# An antibody Fv against ubiquitin-related modifier 1

The target was the ubiquitin-related modifier 1 homolog of Dictyostelium discoideum: MKVKIELSGGLELLFDKKKVHEIEFSDKNEIPLKDLILYMRDNLLKERSELFVVDDTVRPGILVLINDADWELFGGISYNVEDKDTIIFISTLHGG

The starting antibody Fv was: VH: EVQLVQSGAEVKKPGSSVKVSCKASGGTFSDYEVSWVRQAPGQGLEWMGGIPLIGLATNYAQKFQGRVTITADESTSTAYMELSSLRSEDTAVYYCARRPVRRSGGSDRSWSWGQGTLVTVSS VL: NFMLTQPHSVSESPGKTVTISCTRSSGDFYSSSVYWYQQRPGSAPTTVIYRGDERPSGVPDRFSGSIDSSSNSASLTISGLKTEDEADYYCQSLDAITLLRVFGGGTKLTVL

Backbone model:
């Protein structure tokens, strides 16, 4: 499956200033959003993980959109990411 | 392919309301979001508001806040846009557009557009 | 709370390439939420680009979309221009905080 991730509001600074990440997970048709977030922490994040992840979810003050809609409409952290999903993470605190 | 069929043209007096329907064929209702867009004669496209059908949480452009109401009915697969307190500058073609927000809603996640509904407000 | 600026008109000859720009006045472009629409006179719009650079089924591969972060702009590029490409073209972007959508003012493409 393929997922497009976009970072904004200064979050991209934690990812070497790269705003858009296109990720392919071979041999998977879906993954829990929690697992995607932990994958980003472990494989894409360059510094200061506490500014992105707290308690296996996004830090408070990070907005999450799934396919241009509020992630809470899809169950928030409980969502299962699908092929061709677009997920936008936006920091609303100290924008970069 | 998904088709969006809108209600027919309407002629309205200033101060009245209009409600335009947009019926979708195919797909699971909650897999989509709907936008309403208008185009005054000789003008560009103007976004009025949208509704993700999984939670029905509407968003309205500031210009139309207080005058526009966007709703949807799952049993008929129909979205509605109601514009109140009509003025002559509300004369436009009103479009609905729908796109998948889930993989099960289609092969691509682009907007499909209805045919448009002409609303004429004449004094 | 931003504007999208497009050139009012562009023109080019059949077989050539044209690029239509769309510049966002403030805040970040969310490239995954950029759309391009084609509208012929008297017709409803049709989508030619979604998610910044993807084509809907049936849209020829001579249509392409791109984002330039340094100029905070999106572009629609049409190669191998055909007379049937003569239309108005609109960009659209999302305000991810308010979930509002904004259209550019539109660009009239003339194929000479």
């Amino acid at each position: 499956m393929k997922v497009k991730i976009e970072l904004s509001g200064g979050l991209e600074l934690l990812f070497d200033k790269k705003k858009v990440h296109e990720i392919e997970f071979s041999d998977k048709n879906e993954i829990p959003l929690k697992d995607l977030i932990l994958y980003m922490r472990d494989n894409l994040l360059k510094e200061r993980s506490e500014l992105f992840v707290v308690d296996d979810t996004v830090r408070p003050g990070i907005l999450v959109l799934i396919n241009d809609a509020d992630w809470e409409l899809f169950g928030g952290i409980s969502y299962n990411v699908e092929d061709k999903d677009t997920i936008i993470f936006i920091s609303t605190l100290h924008g970069g | 392919e998904v088709q969006l069929v809108q209600s027919g043209a309407e002629v309205k007096k200033p101060g009245s309301s209009v409600k335009v329907s947009c019926k979708a064929s195919g797909g699971t209702f909650s897999d989509y979001e709907v936008s309403w867009v208008r185009q005054a004669p000789g003008q560009g496209l103007e976004w009025m508001g949208g509704i993700p059908l999984i939670g029905l949480a509407t968003n309205y452009a500031q210009k139309f806040q207080g005058r526009v109401t966007i709703t949807a009915d799952e049993s008929t697969s129909t979205a509605y846009m109601e514009l109140s307190s009509l003025r002559s500058e509300d004369t436009a073609v009103y479009y609905c557009a729908r796109r998948p927000v889930r993989r099960s809603g289609g092969s691509d996640r682009s907007w499909s557009w209805g045919q448009g509904t002409l609303v004429t407000v004449s004094s | 709370n931003f504007m999208l600026t497009q050139p009012h008109s562009v023109s080019e000859s059949p077989g050539k390439t044209v690029t239509i720009s769309c510049t966002r006045s403030s805040g970040d472009f969310y490239s995954s939420s950029v759309y391009w629409y084609q509208q012929r006179p008297g017709s409803a719009p049709t989508t030619v680009i979604y998610r910044g650079d993807e084509r809907p089924s049936g849209v020829p591969d001579r249509f392409s979309g791109s984002i330039d972060s340094s100029s905070n702009s999106a572009s629609l590029t049409i190669s191998g221009l055909k007379t049937e490409d003569e239309a108005d073209y609109y960009c659209q972007s999302l305000d991810a905080i308010t979930l509002l959508r904004v259209f550019g003012g539109g660009t009239k493409l003339t194929v000479l």

Numbering runs sequentially along each chain. Antibody residues carry the label VH or VL, and unlabelled residues belong to the target.

Let's begin with the site. At its centre, a loop presented Asn67 and Asp68 to both antibody chains. VH also reached the helical residues Leu73 and Phe74 and a charged loop running from Glu82 to Asp85. VL covered the strands, where polar Glu6 and Ser8 lay alongside hydrophobic Leu65, Ile88 and Ile90.

All the structures were computed models, and all the outcomes were predictions drawn from them rather than measurements.

## VH R103F

We start in CDR-H3, where VH Arg103 rested against Glu82 and hydrogen-bonded to it through the backbone. With phenylalanine there, the variant scored level with the start, which stayed in place. The backbone bond survived, and the ring met Glu82 and Asp83, so a positive charge seemed unnecessary here.

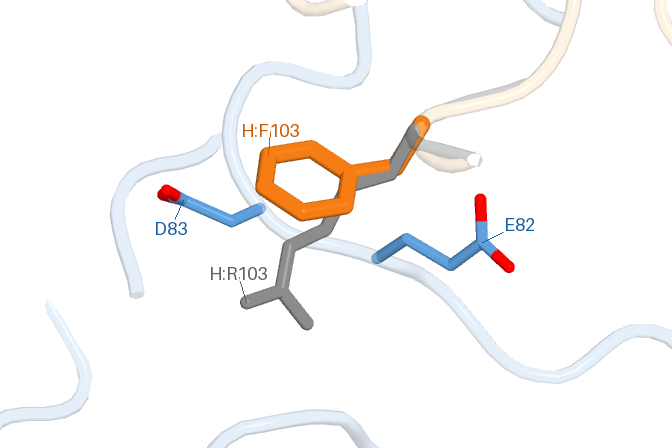
VH R103F beside Glu82 and Asp83, with the old side chain gray, the new one orange and target residues blue. In every panel, a dashed line is a polar contact in that particular model; the text follows the consensus of the predictions, so the two can differ.

## VH S107D

Further along that loop, VH Ser107, which only grazed Lys84, became aspartate. The prediction hardly moved, and the mutation was left behind. Opposite charges might suggest a salt bridge, but the aspartate simply leaned against Lys84 without forming one.

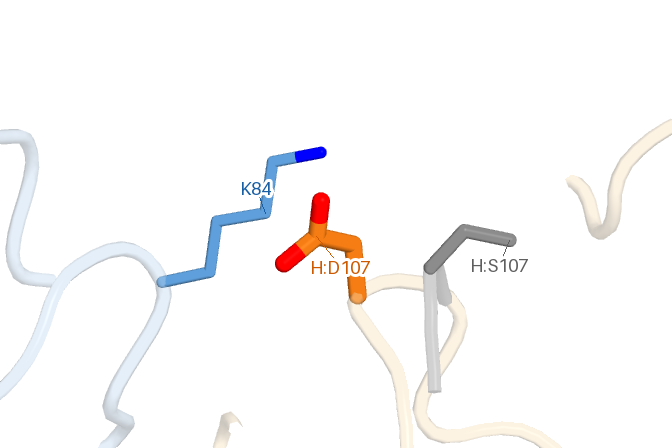
VH S107D with target Lys84.

## VH R109F

VH Arg109, also in CDR-H3, lay against Asn67, hydrogen-bonded to it and formed a salt bridge with Asp85. What would phenylalanine do? It came out slightly ahead in the prediction and gave us the best design so far.

The ring kept the Asn67 contact while giving up both polar bonds, and VH Arg99 gained a hydrogen bond to the Asp68 backbone. Perhaps arginine's bonds had not repaid the cost of stripping water from its charge.

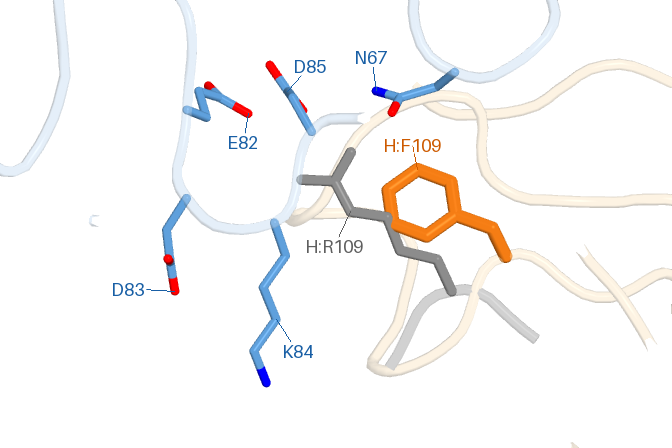
VH R109F with target Asn67 and Glu82 through Asp85.

## VH E33K

In CDR-H1, VH Glu33 made only glancing contact with Asp68, and this mutation reversed its charge. The variant was expected to be a far weaker binder and was dropped.

Lysine hardly reached Asp68 either, so direct contacts did not explain the loss. Elsewhere, VH Arg99 loosened its hold on Asp68, and VH Arg102 lost its salt bridge to Glu82. Possibly the glutamate had helped organize the antibody's own arginine-rich loops.

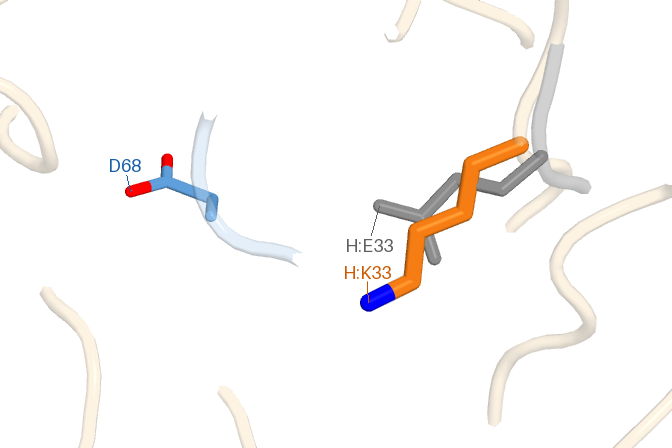
VH E33K near target Asp68.

## VH F109Y

Next, tyrosine added a hydroxyl to VH Phe109, whose ring sat against Asn67. This variant underperformed in silico, so phenylalanine stayed.

Tyrosine still touched Asn67, but the backbone hydrogen bond from VH Val101 to Asn67 disappeared, as did the VH Arg102 bridge to Glu82. Together with the arginine result, this suggested that a wholly nonpolar side chain seated the loop better.

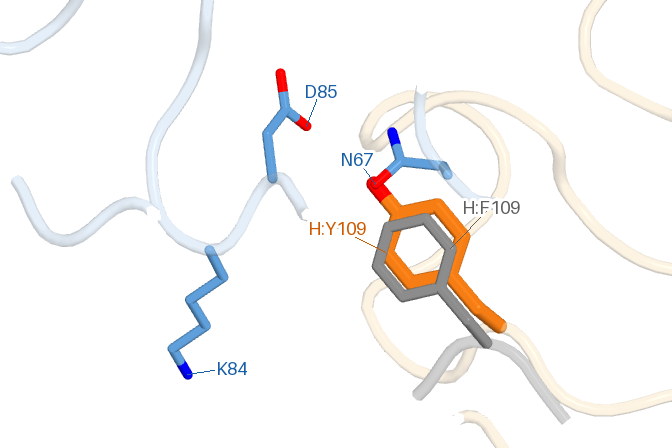
VH F109Y with target Asn67, Lys84 and Asp85.

## VH V101L

VH Val101 in CDR-H3 touched Phe74 while its backbone bonded to Asn67. Leucine was predicted to be slightly advantageous and was carried forward. It preserved both interactions, and VL Leu94 and VL Ala96 gained contact with Leu65. The local contacts offered no clear reason for the gain.

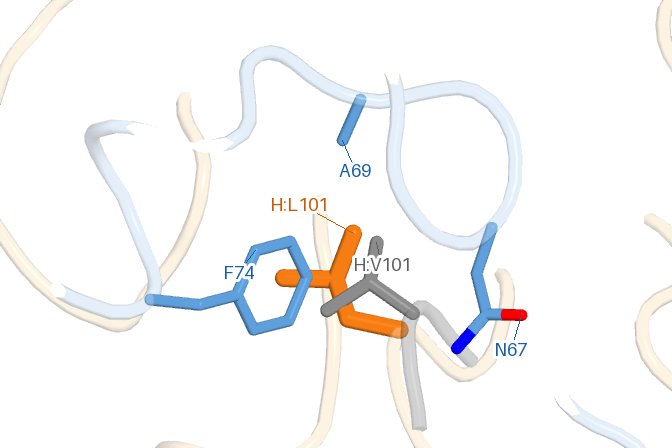
VH V101L among target Asn67, Ala69 and Phe74.

## VL Y30I

Now we cross to CDR-L1, where VL Tyr30 lay over Ile88 and Ile90. The isoleucine variant scored slightly above the best design so far and replaced it.

The new side chain met Glu6 and Ile88, while VH Ile54 picked up Leu73 and VL Leu99 picked up Leu65. A compact aliphatic group may have let the Fv settle more comfortably on the strands.

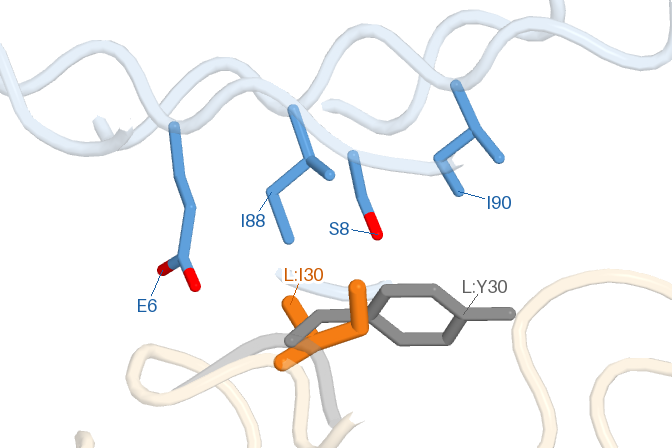
VL Y30I with target Glu6, Ser8, Ile88 and Ile90.

## VH L101V

On this new background, VH Leu101, still engaging Asn67 and Phe74, went back to valine. The prediction was essentially a tie, and leucine remained. Valine made the same contacts, a reason to treat leucine's earlier edge as marginal or dependent on context.

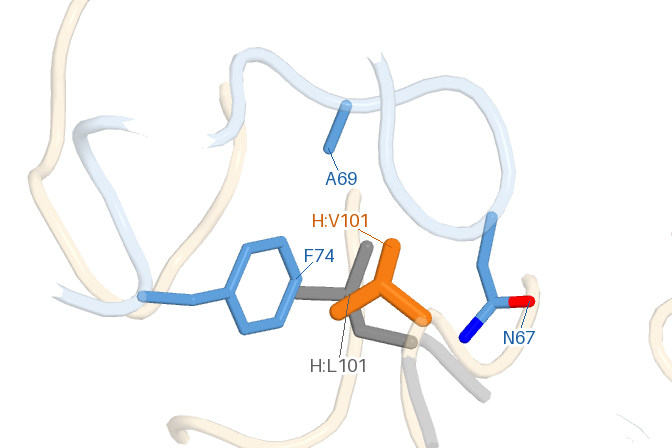
VH L101V among target Asn67, Ala69 and Phe74.

## VL I97F

In CDR-L3, VL Ile97 scarcely reached Leu63. Phenylalanine was predicted to be tolerated, with no real gain, and was not adopted in this round.

The ring spread across Leu63, Ile90 and Thr92, but VH Ile54 lost Leu73 and VL Leu99 lost Leu65. Packing gained in one place may have been paid for in another.

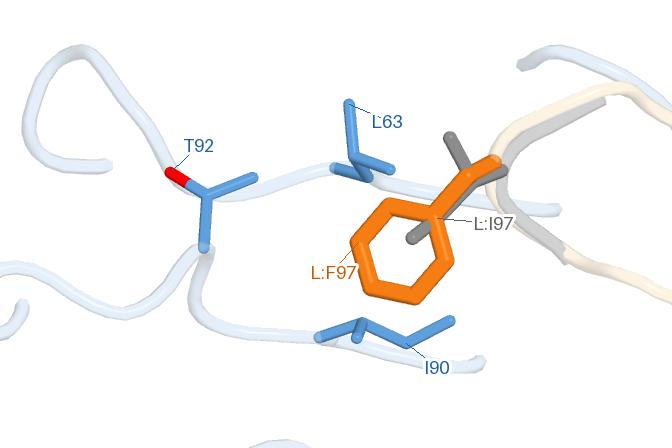
VL I97F with target Leu63, Ile90 and Thr92.

## VL S32R

VL Ser32 in CDR-L1 hydrogen-bonded to Glu6 through both backbone and side chain. Arginine scored about the same, so serine was retained.

Arginine kept the backbone bond and lay along Glu6 and Thr86, but it formed no salt bridge and approached the positive Lys4. That repulsion and the lost side-chain bond plausibly cancelled the added packing.

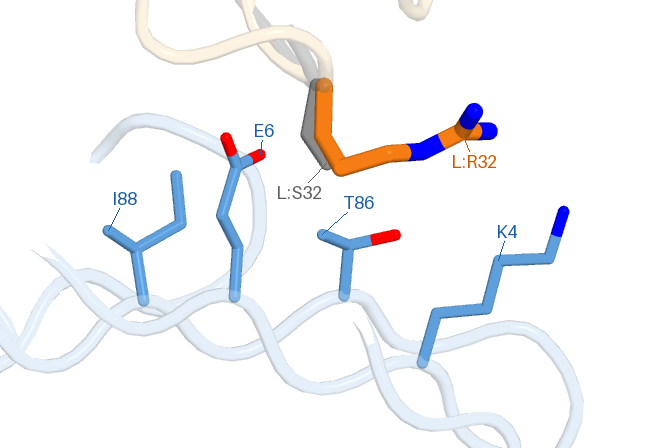
VL S32R with target Lys4, Glu6, Thr86 and Ile88.

## VL I30K

Lysine then replaced VL Ile30, which had been touching Glu6 and Ile88. It came out behind in the prediction and was discarded.

Lysine still reached Ile88 and even hydrogen-bonded to Ser8. That bond probably could not offset placing a charge at the edge of a hydrophobic patch. VH Arg103 also lost a salt bridge to Asp83.

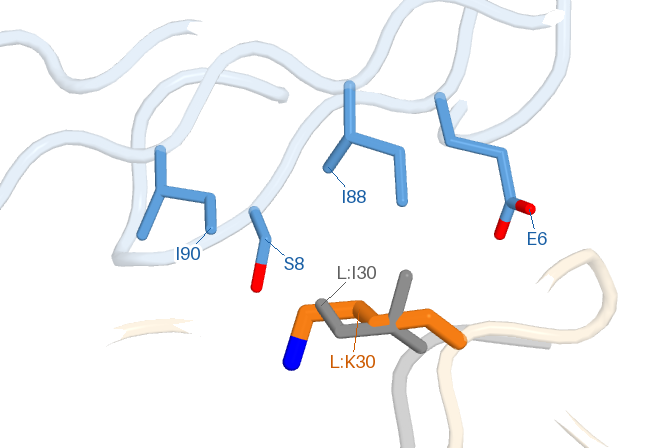
VL I30K with target Glu6, Ser8, Ile88 and Ile90.

## VH P52V/R103K and VL S33L/I97F

Here four mutations arrived together. Beforehand, VH Pro52 in CDR-H2 touched Leu73, VH Arg103 formed a salt bridge with Asp83, VL Ser33 in CDR-L1 hydrogen-bonded to Asp68, and VL Ile97 brushed Leu63. The combination outperformed the best design so far in silico, and all four were kept.

VH Val52 covered Ala69 as well as Leu73, whereas VH Lys103 gave up the bridge and only skimmed Glu82 and Asp83. VL Leu33 traded the hydrogen bond for packing against Asp68 and Ile88, and VL Phe97 again spanned Leu63, Ile90 and Thr92.

Broader hydrophobic coverage was a likely explanation, but we cannot credit any single mutation. Remember that VL I97F alone had made little difference.

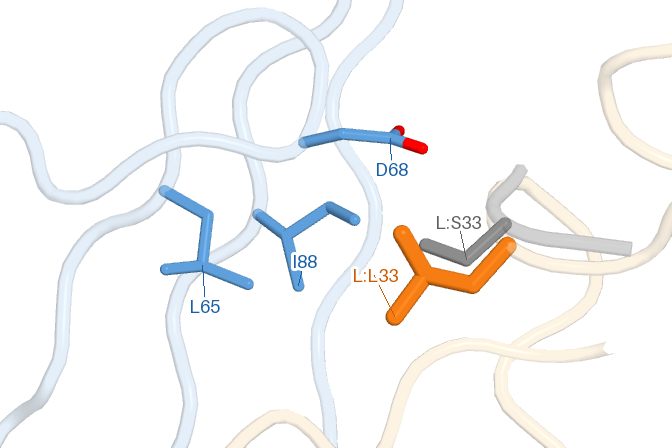
VL S33L with target Leu65, Asp68 and Ile88.

## VL D28E

VL Asp28 in CDR-L1 formed a salt bridge with Lys19 while sitting near the like-charged Glu12. Lengthening it to glutamate left the prediction about unchanged, and aspartate stayed. Glutamate added a hydrogen bond to Ser8, apparently worth little, and kept both charged neighbours.

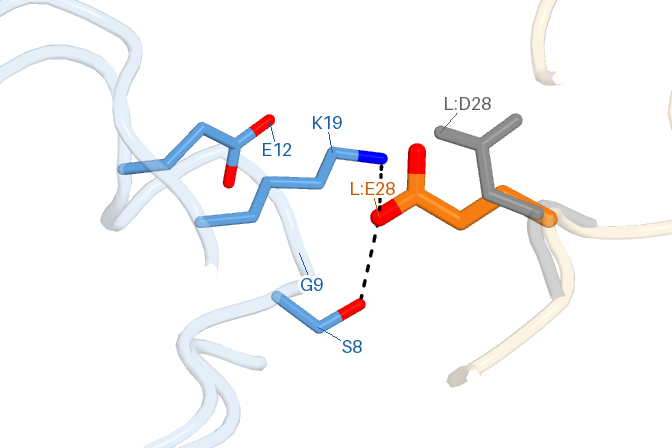
VL D28E with target Ser8, Gly9, Glu12 and Lys19.

## VH R99G

VH Arg99 in CDR-H3 hydrogen-bonded to the Asn67 backbone and lay against Asp68 in a salt bridge. Glycine removed that whole side chain. The variant scored on a par with the best design so far and did not displace it.

Glycine made no lasting target contact, so the contacts did not account for the tie. As at VH position 109, arginine's bonds may have looked more valuable than they were.

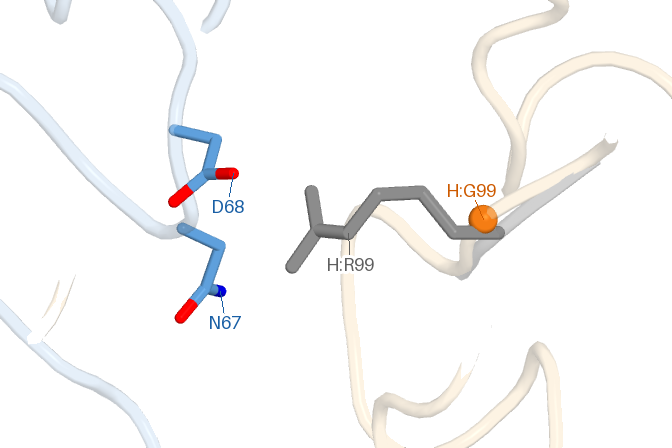
VH R99G with target Asn67 and Asp68.

## The design with VH P52V/V101L/R103K/R109F and VL Y30I/S33L/I97F

The best design overall was: VH: EVQLVQSGAEVKKPGSSVKVSCKASGGTFSDYEVSWVRQAPGQGLEWMGGIVLIGLATNYAQKFQGRVTITADESTSTAYMELSSLRSEDTAVYYCARRPLRKSGGSDFSWSWGQGTLVTVSS VL: NFMLTQPHSVSESPGKTVTISCTRSSGDFISSLVYWYQQRPGSAPTTVIYRGDERPSGVPDRFSGSIDSSSNSASLTISGLKTEDEADYYCQSLDAFTLLRVFGGGTKLTVL

It was expected to be a far stronger binder than the start, and its interface was modelled with confidence.

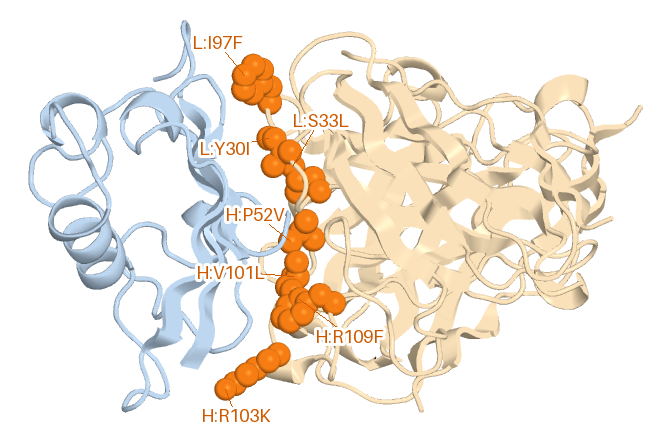
The final complex, with the target pale blue, the antibody pale orange and side chains that differ from the start as orange spheres.

So what did this target want? The predictions favored nonpolar side chains around a polar centre. On the strands, that meant isoleucine at VL 30, with VL Leu33 and VL Phe97 supported only as part of a combination. That combination also put valine at VH 52 against Ala69 and Leu73. Leucine or valine at VH 101 served against Phe74, and phenylalanine at VH 109 suited Asn67.

Polar contacts persisted alongside these: VL Ser31 and VL Ser32 with Glu6, VL Tyr35 and VL Arg101 with Asp68, and VH Arg102 with Glu82. Most were never mutated directly, so their individual worth remained uncertain.

The predictions argued against lysine at VL 30, tyrosine at VH 109 and, above all, lysine in place of VH Glu33. They also gave little reason to chase extra hydrogen bonds or opposite charges for their own sake.